Q: What chemical problem does this site pose for a binder?
A: It mixes two demands. Greasy side chains want to be covered by greasy partners, while arginines and acids close by want opposite charge, or at least no like charge. A binder has to meet both with one small surface. The target is a bacterial 3-oxoacyl-[acyl-carrier-protein] reductase, an enzyme of fatty acid synthesis, and the binder is a small protein of three helices.

Target sequence: MRLDGRRAIVTGATRGIGRAIAATLLSAGASVAVGGRSRETVERACAELEATGGRAVPLIADLGDPGAVAPAFEEAIARLGGVHVLVNNAGLARDNLLLRMTQEEWDEVLRVNLGGAFSATRAVLRPMLKQRAGSIVNISSLAGVAGNAGQSNYAASKAGLIGFSKAIAKELGPRNIRVNVIAPGFIATGMLDDLAEAAQTEYTRAIPLGRFGTPQEVADMALFLASDLARYVTGQVFHVDGGLGSR
Starting binder sequence: MRGLSLRGRLAFEKDRAELREKAPLVREAFDRAMEAIEKALGVGTDEKAFERYADAASEAVREINSLFGEEAEPVAHFVLEYLYRAEQEFERR

Here is the predicted structure of the unmutated complex.
């Protein structure tokens, strides 16, 4: 799968799943804008990504602050020379049982995960409409599909992202802009090596493939959806969850 | 790791180093939460004592979330499921 000459923006791209997506799109031939909140961290990520010969530009914005998003995206798009792919990956979790969940925890998760994706999508829309081409990949979660106790705010934000994605897929399809969702299951971050084995065993037992996924395995699906191999694929939700959400 | 590009492998190793630095703090918060839940189970019918320990467990989950966010989800979720079961047990008393 090749993305030669394509320009991509990945939010939440300095670590984890977002970093793996940015690296994978770059290795496929795209120029990539690396999104994050911290200038230092974003610039370090760009430098590390460029070490193998690709082009990465910083996109520094707090997606929880809508007023900051449009200017940052305009600058990144100008530096990229356009935008063909947007990956909305930025998000956070403030898990708690509903009785103890605060209004601030509810508001912050919705604002960043759902509101941030809205703002980023709006910021790339005009360029994509003009070129009559684009691929938007929204990183949801199995929690947004099936729910989890203790994650009502997170699940709401990720379910809302699915509804948002389906709506704009229909709206933008006539303009040759595709919109798809990836719903990851449990993805290994290395922290599991250092934490209680009982928790890991419980969740792994429920996964048909018998293990957590890796950030790279999510990135492979993002590359497919960004590429012309997915040219007839829009409005869909893809579970990258080892079978966990299947029934 | 053999499925990752060189760039992806380097990024993964850096992420692991950062997580290794934070992991002891997450483990401390996890242990604190589990201890609080065990104490909550031991209060008999004392609702104020139960809620005090349940609140302590919930605060420890907030700490786990602040350290690792989405990456701590399995750990935070495990604690919250255990707290939920403890609440059900208390309500049956």
């Amino acid at each position: 799968m090749r993305l030669d000459g394509r320009r991509a923006i990945v939010t939440g791209a300095t670590r984890g799943i977002g970093r793996a997506i940015a690296a994978t799109l770059l290795s496929a031939g795209a120029s990539v804008a690396v999104g994050g909140r911290s200038r230092e961290t974003v610039e370090r990520a760009c430098a590390e990504l460029e070490a193998t010969g690709g082009r990465a530009v910083p996109l520094i914005a707090d997606l929880g602050d809508p007023g900051a998003v449009a200017p940052a995206f305009e600058e990144a798009i100008a530096r990229l020379g356009g935008v063909h792919v947007l990956v909305n990956n930025a998000g956070l979790a403030r898990d708690n049982l509903l009785l103890r969940m605060t209004q601030e925890e509810w508001d912050e998760v919705l604002r960043v995960n759902l509101g941030g994706a809205f703002s980023a999508t709006r910021a790339v829309l005009r360029p994509m409409l003009k070129q009559r081409a684009g691929s938007i990949v929204n990183i949801s979660s199995l929690a947004g599909v099936a729910g989890n106790a203790g994650q009502s705010n997170y699940a709401a934000s990720k379910a809302g992202l699915i509804g948002f994605s389906k709506a704009i897929a229909k709206e933008l399809g006539p303009r040759n802009i595709r919109v798809n969702v990836i719903a990851p299951g449990f993805i290994a971050t290395g922290m599991l090596d250092d934490l209680a084995e009982a928790a890991q065993t419980e969740y792994t037992r429920a996964i048909p493939l018998g293990r957590f996924g890796t950030p790279q395995e999510v990135a492979d699906m993002a590359l497919f959806l960004a590429s012309d191999l997915a040219r007839y694929v829009t409005g869909q939700v893809f579970h990258v969850d080892g079978g966990l959400g299947s029934r | 790791m053999r499925g990752l590009s060189l760039r992806g492998r380097l990024a993964f190793e850096k992420d692991r180093a950062e997580l290794r630095e934070k992991a002891p703090l997450v483990r401390e918060a996890f242990d604190r939460a589990m201890e609080a839940i065990e104490k909550a189970l031991g209060v008999g019918t004392d609702e104020k004592a139960f809620e005090r320990y349940a609140d302590a467990a919930s605060e420890a989950v907030r700490e786990i979330n602040s350290l690792f966010g989405e990456e701590a989800e399995p750990v935070a979720h495990f604690v919250l499921e255990y707290l939920y079961r403890a609440e059900q047990e208390f309500e049956r008393r």

Q: Where are those features, and what does the starting binder place there?
A: The target's greasy patch includes Met191, Leu192, Leu195 and Phe212, with Leu97 on a separate loop. Its charged residues include Arg15, Arg44, Arg100, Glu48, Glu105 and Glu202. The binder's helix 1 runs along Arg15 and the greasy patch, helix 2 faces Arg100 and Glu105, and helix 3 crosses the middle, near Tyr154.

Q: How are the outcomes known?
A: Structures and outcomes alike are computed, not measured: a model predicts each complex, and its confidence in the interface stands in for the effect of a substitution. Real binding is unknown.

## Candidate 1: D15E

Q: What does one extra carbon do to an acid on helix 1 of the starting design?
A: The substitution is predicted to be neutral, so the starting design remains the running best. Binder Asp15 lies against target Arg15 and hydrogen-bonds to the backbone of Gly16. Glu15 loses both contacts and sits near target Glu48, a like charge. Small rearrangements elsewhere, such as Leu19 reaching Met191, may offset that loss.

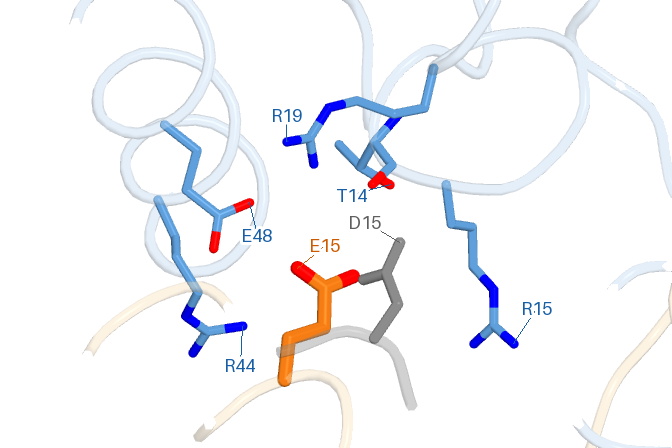
D15E with target Arg15, Arg19 and Glu48: old side chain gray, new one orange, target residues blue, and the old binder laid onto the new pose. Dashes in these pictures mark polar contacts in a single prediction; a bond that most other predictions lack is treated as absent in the text.

## Candidate 2: L80Q

Q: Can a polar side chain replace leucine in the middle of helix 3?
A: Predicted affinity is lower, and the running best is unchanged. Leu80 nestles against target Asp95, Asn96, Leu97 and Gly150. For Gln80 the model settles on no reliable placement, so its new contacts can't be read. A likely reason is that glutamine, similar in length but polar, gives up greasy contact with Leu97.

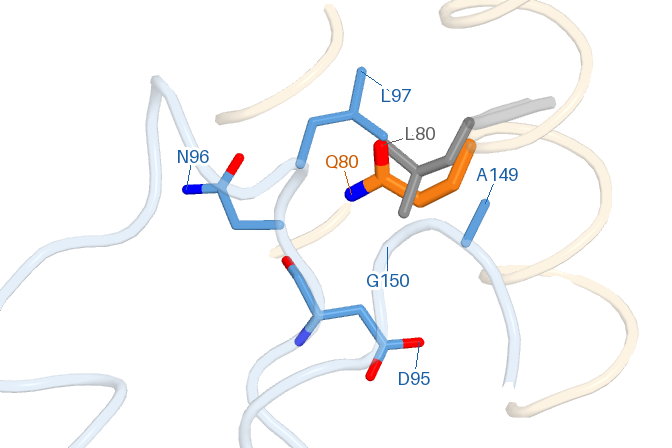
L80Q, with target Asp95, Asn96, Leu97, Ala149 and Gly150.

## Candidate 3: A11G

Q: Does helix 1 need the methyl group of Ala11?
A: Apparently not: the substitution is predicted to be neutral, and the starting design stays in place. Ala11 only grazes target Arg19, and Gly11 only grazes Arg19 and Glu48. With so little contact before or after, there is probably little to lose.

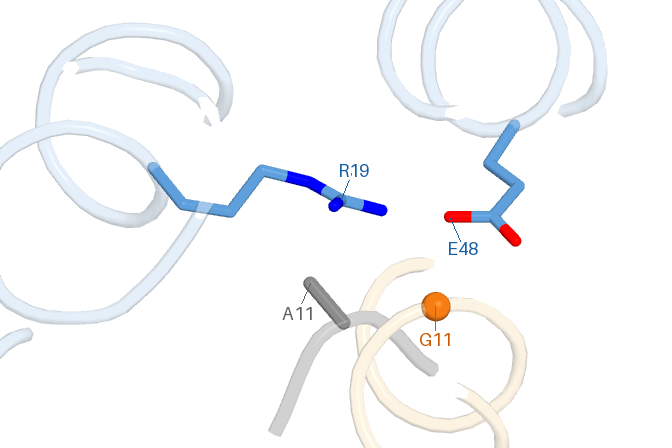
A11G, with target Arg19 and Glu48.

## Candidate 4: R7S, R27V, E70V and P74T

Q: What if two arginines on helix 1 and a glutamate and a proline on helix 3 all change together?
A: The set is predicted to be strongly deleterious, and it is not carried forward. In the running best, Arg7 rests on target Thr52, and Arg27 hydrogen-bonds to the backbone of Asp194. Glu70 hydrogen-bonds to Tyr154, while Pro74 covers Phe186, Leu192, Tyr203 and Phe212. None of the replacements gets a trustworthy position. Losing charged groups at three sites may contribute, but the set can't say which change matters most.

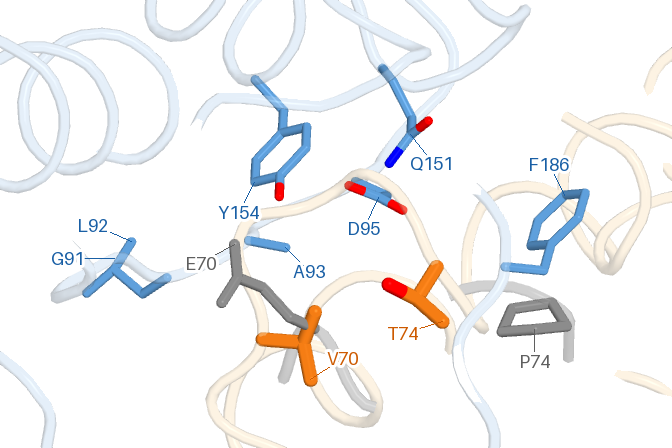
E70V and P74T, with target Leu92, Tyr154 and Phe186, the variant laid onto the earlier design's pose.

## Candidate 5: R27L, R62K and A72H

Q: How does the starting design take a leucine on helix 1, a lysine on helix 2 and a histidine on helix 3?
A: Poorly: this trio is predicted to be deleterious, and the running best stands. Arg27 contacts Leu195 and the backbone of Asp194. Arg62 pairs with target Glu105 and hydrogen-bonds to the backbone of Arg100. Ala72 merely brushes Met191. The new side chains have no dependable modelled contacts. Leu27 can't make a side-chain hydrogen bond, which may hurt, but the three effects aren't separated.

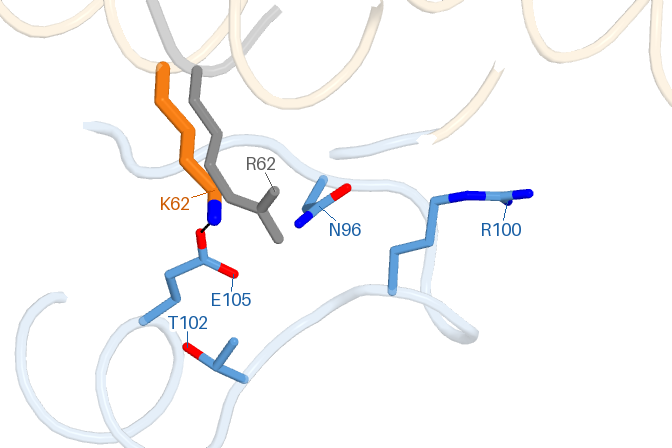
R62K, with target Asn96, Arg100, Thr102 and Glu105.

## Candidate 6: A23G, F30Y, D55E and E71V

Q: Can two small changes on helix 1, a longer acid on helix 2 and a valine on helix 3 be accepted together?
A: Together they are predicted to be strongly deleterious, so the starting design is kept. Ala23 lightly touches Asp194 and Leu195, Phe30 covers Ala196, and Asp55 forms a salt bridge with target Arg100. Glu71 forms another with Arg15 and leans on Thr189. The model can't place the variant reliably. Valine removes the charge that answers Arg15, a plausible cause, though not an isolated one.

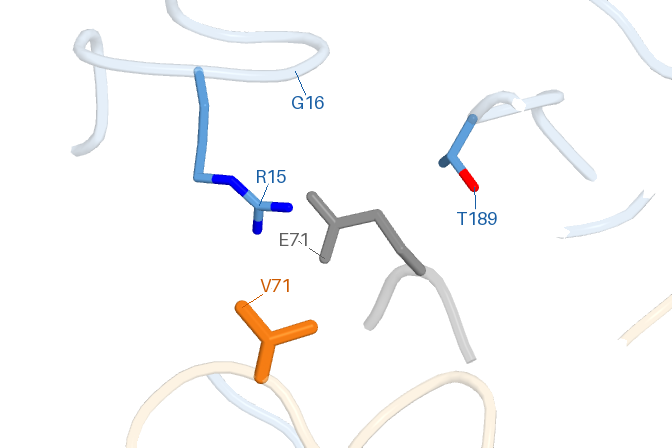
E71V, with target Arg15, Gly16 and Thr189, the variant laid onto the earlier design's pose.

## Candidate 7: R7P, E70D, A72V and E81Q

Q: What follows from a proline early in helix 1 plus a shorter acid, a valine and a glutamine on helix 3?
A: The combination is predicted to be neutral, and the running best does not change. The pose shifts. Pro7 loses Thr52, and Asp70 keeps only faint contact with Gly91 and Leu92, losing Tyr154. In return, Val72 reaches Tyr154 and Gln81 hydrogen-bonds to the backbone of Ala149. Gains and losses may roughly cancel.

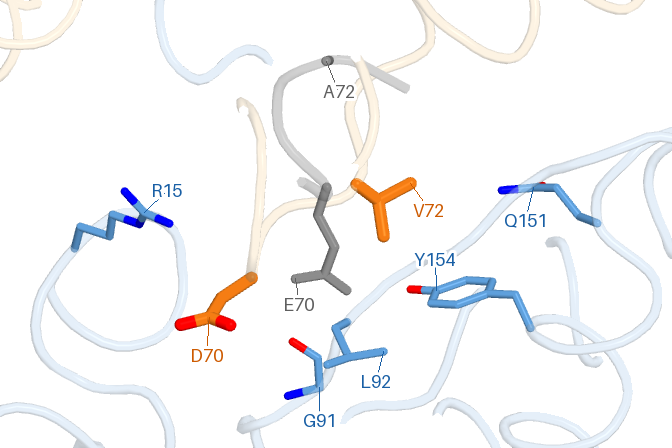
E70D and A72V, with target Gly91, Leu92, Gln151 and Tyr154, the old binder laid onto the new pose.

## Candidate 8: R16Q

Q: Does the positive charge of Arg16, on helix 1, matter?
A: The substitution is predicted to be neutral, leaving the starting design as the running best. Arg16 has no lasting contact with the target, and Gln16 only skims Thr189 and Gly190. A side chain so little engaged probably has little influence.

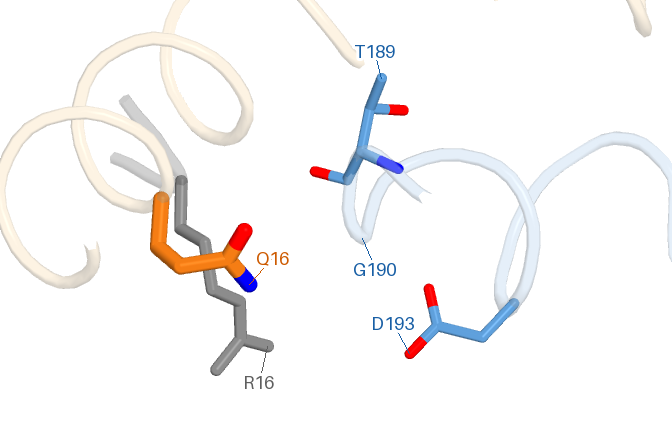
R16Q, with target Thr189, Gly190 and Asp193.

## Candidate 9: R20E, S58A and F68E

Q: What happens when helix 1 and the loop before helix 3 each gain an acid, while helix 2 loses a hydroxyl?
A: Predicted affinity is much lower, and the set is dropped. Arg20 makes no lasting contact, Ser58 hydrogen-bonds to target Asn96, and Phe68 covers Met191. No confident arrangement emerges for the new residues. A charged glutamate is a poor match for greasy Met191, which may explain part of the fall, but the changes were not tested singly.

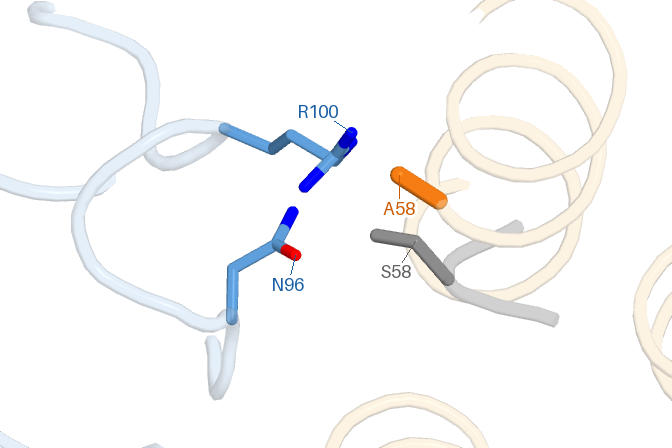
S58A, with target Asn96 and Arg100.

## Candidate 10: E73Q

Q: What changes when Glu73, on helix 3, loses its charge but keeps its size?
A: The substitution is predicted to be strongly beneficial, and the design with Gln73 becomes the running best. Glu73 contacts and hydrogen-bonds to target Gln151. Gln73 instead lies against Ala93 and Tyr154 and hydrogen-bonds to Asp95 and Tyr154. A neutral side chain likely suits this spot because it avoids putting two negative charges together at Asp95.

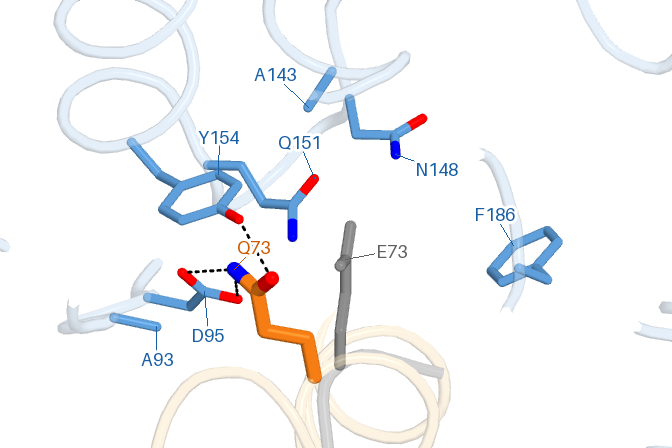
E73Q, with target Ala93, Asp95, Gln151 and Tyr154.

## Candidate 11: L4S, R62A and E87Y

Q: On the Gln73 design, can the leading loop, helix 2 and the end of helix 3 all change?
A: The trio is predicted to be neutral, so the Gln73 design stays the running best. Ser4 scarcely meets target Ser27, and Ala62 gives up Arg62's contacts with Arg100 and Glu105. Tyr87 trades a salt bridge with Arg100 for contact with Leu97, Leu99 and Arg100. The aromatic ring's broader contact may help balance the lost charge pairs.

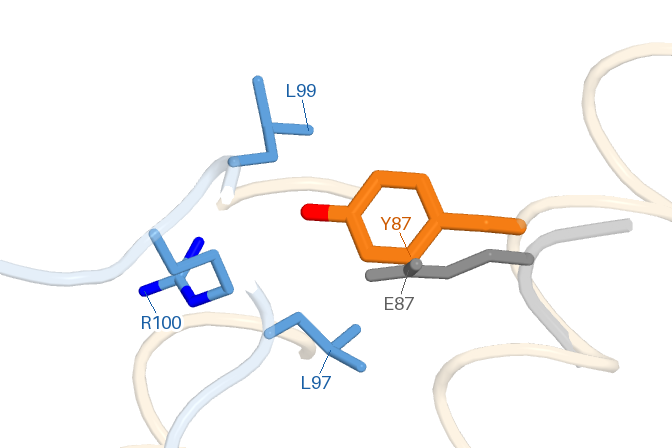
E87Y, with target Leu97, Leu99 and Arg100.

## Candidate 12: H77Y, F78Y and Y84N

Q: What do two new tyrosines and an asparagine do along helix 3?
A: Predicted affinity is higher, and all three substitutions join Gln73 in the new running best. Yet the listed contacts hardly move. Residue 77 still meets Asn148, Phe186 and Tyr203. Residue 78 still covers Ala199, and its backbone still hydrogen-bonds to Tyr203. Residue 84 still touches Leu97. Gln73 also gains contact with Asp95, but the contacts don't explain the gain or show which substitution drives it.

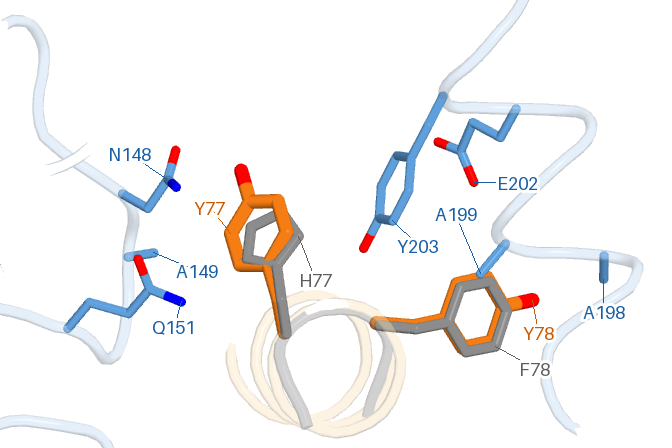
H77Y and F78Y, with target Asn148, Ala199, Glu202 and Tyr203.

## Candidate 13: L4G, E51G and A76G

Q: Can the running best bear glycine in the leading loop, on helix 2 and on helix 3?
A: The three glycines are predicted to be neutral, and the running best is unchanged. Leu4 loses Gln216, Glu51's salt bridge with Arg100 shrinks to a faint touch, and Ala76 loses a slight contact with Asp95. Other binder acids also face Arg100, which may soften the loss of Glu51.

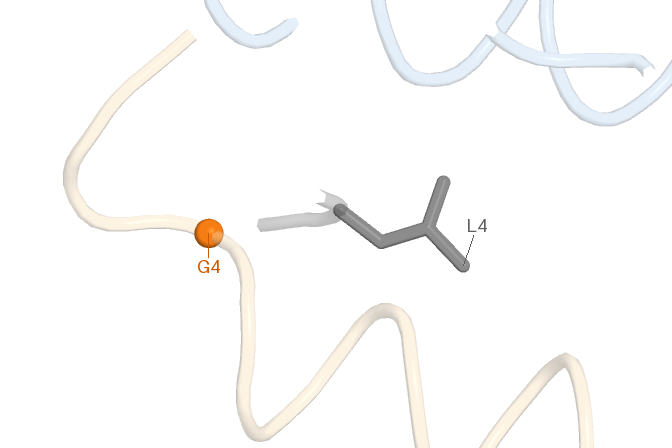
L4G, the old binder laid onto the new pose, with no target residue close enough to be drawn.

## Candidate 14: K14H

Q: Is a lysine needed at position 14 of helix 1?
A: No clear need appears: the substitution is predicted to be neutral, and Lys14 stays in the running best. Lys14 forms a salt bridge with target Glu48. His14 turns to Arg19 instead, with a hydrogen bond and direct contact. One polar interaction replaces another, which may be why little changes.

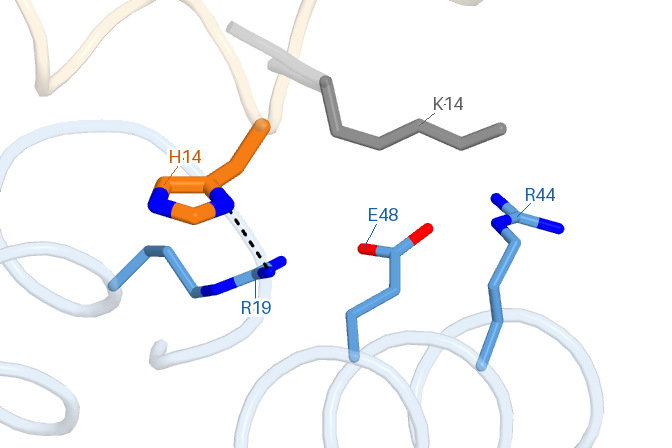
K14H, with target Arg19, Arg44 and Glu48.

## Candidate 15: D15E

Q: Does the longer acid at position 15 fare differently on the current running best?
A: It is again predicted to be neutral, and Asp15 is retained. This time Glu15 keeps the hydrogen bond to the backbone of Gly16, though it loses its contact with target Arg15. The acid's charge is preserved, which fits the small effect.

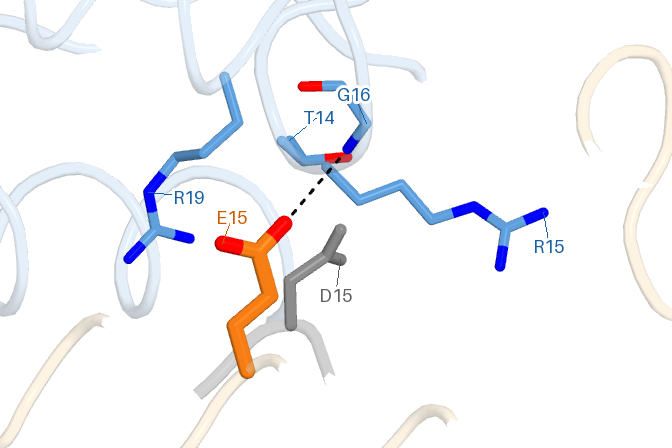
D15E, with target Thr14, Arg15, Gly16 and Arg19.

## Candidate 16: E81K

Q: What does reversing the charge at position 81, on helix 3, achieve?
A: On its own, it is predicted to be neutral, and the running best keeps Glu81. Glu81 only skims Ala149, whereas Lys81 forms a salt bridge with target Glu202. Opposite charges make that pairing sensible, but the contacts don't show why it brings no predicted gain.

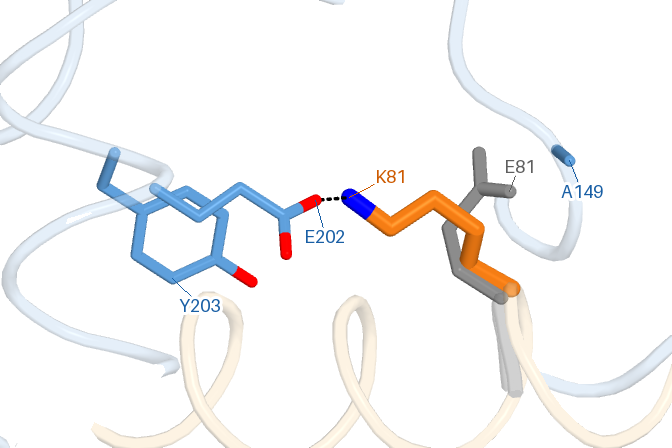
E81K, with target Ala149, Glu202 and Tyr203.

## Candidate 17: K14H, D15E, V75L and E81K

Q: What if those three substitutions are combined with a larger greasy residue at position 75 of helix 3?
A: The combination is predicted to be beneficial and becomes the running best. His14 lies against Arg44 and Glu48, Glu15 keeps its contacts with Arg15 and Gly16, and Lys81 pairs with Glu202. Val75 only grazes Leu192 and Ala196, while Leu75 sits firmly against Leu192 and Leu195. Leucine's greater greasy surface may help, but V75L was never tried alone, so the gain can't be assigned to it.

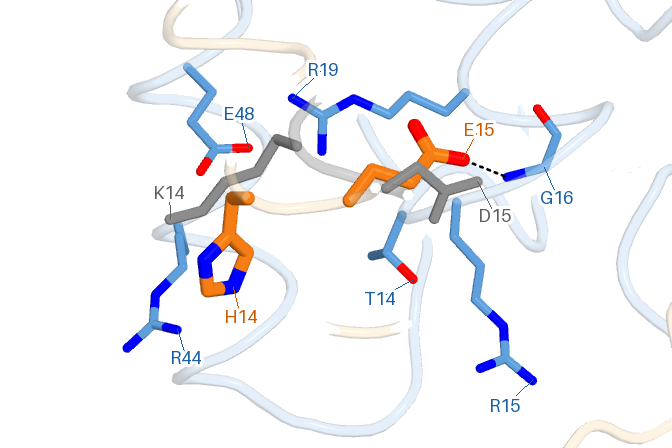
K14H and D15E, with target Arg15, Gly16, Arg19, Arg44 and Glu48.

## The overall best

Q: Which design comes out ahead?
A: The last candidate does, and its predicted affinity is far higher than the starting design's. It carries K14H, D15E, E73Q, V75L, H77Y, F78Y, E81K and Y84N.

Final binder sequence: MRGLSLRGRLAFEHERAELREKAPLVREAFDRAMEAIEKALGVGTDEKAFERYADAASEAVREINSLFGEEAQPLAYYVLKYLNRAEQEFERR

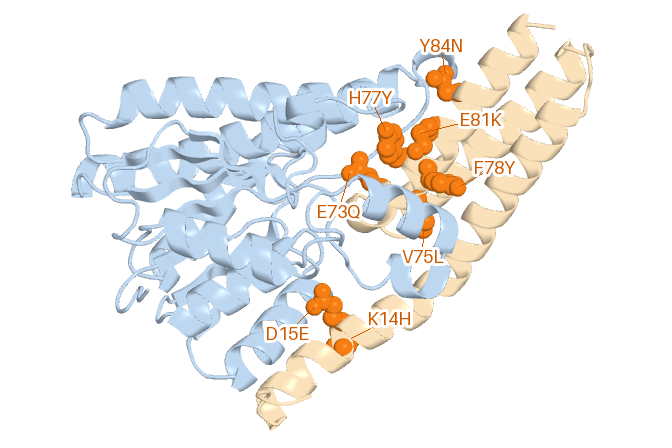
The whole final complex, target pale blue and binder pale orange, with the side chains that differ from the start as orange spheres.

## What this target wants

Q: Which binder positions carry the interface, and what should they hold?
A: The predictions favor a neutral, polar glutamine at position 73, beside target Asp95 and Tyr154; this is the clearest single lesson. They also favor a greasy residue at position 80, where leucine meets Leu97. Leu19, Val26, Phe30, Phe68 and Leu75 cover the patch around Met191, Leu195 and Ala196. Acids suit the arginines: Glu18 and Glu71 face Arg15, while Glu51, Asp55 and Glu87 face Arg100. Lys81 can pair with Glu202, though alone it gives no predicted gain. Tyrosines at 77 and 78 sit in a favorable set, without individual proof.

Q: What should be avoided, and where is there freedom?
A: Avoid glutamine at position 80 and an acid at position 73. Be wary of an acid at position 68, valine at 70 or 71, and leucine or valine at 27; each appears only in sets predicted to do worse, so the blame is shared. Positions 11 and 16 tolerate the single changes tried, as do 14 and 15 when the polar character is kept. Arg62 and Glu87 look replaceable in one combination, so not every charge pair seems essential.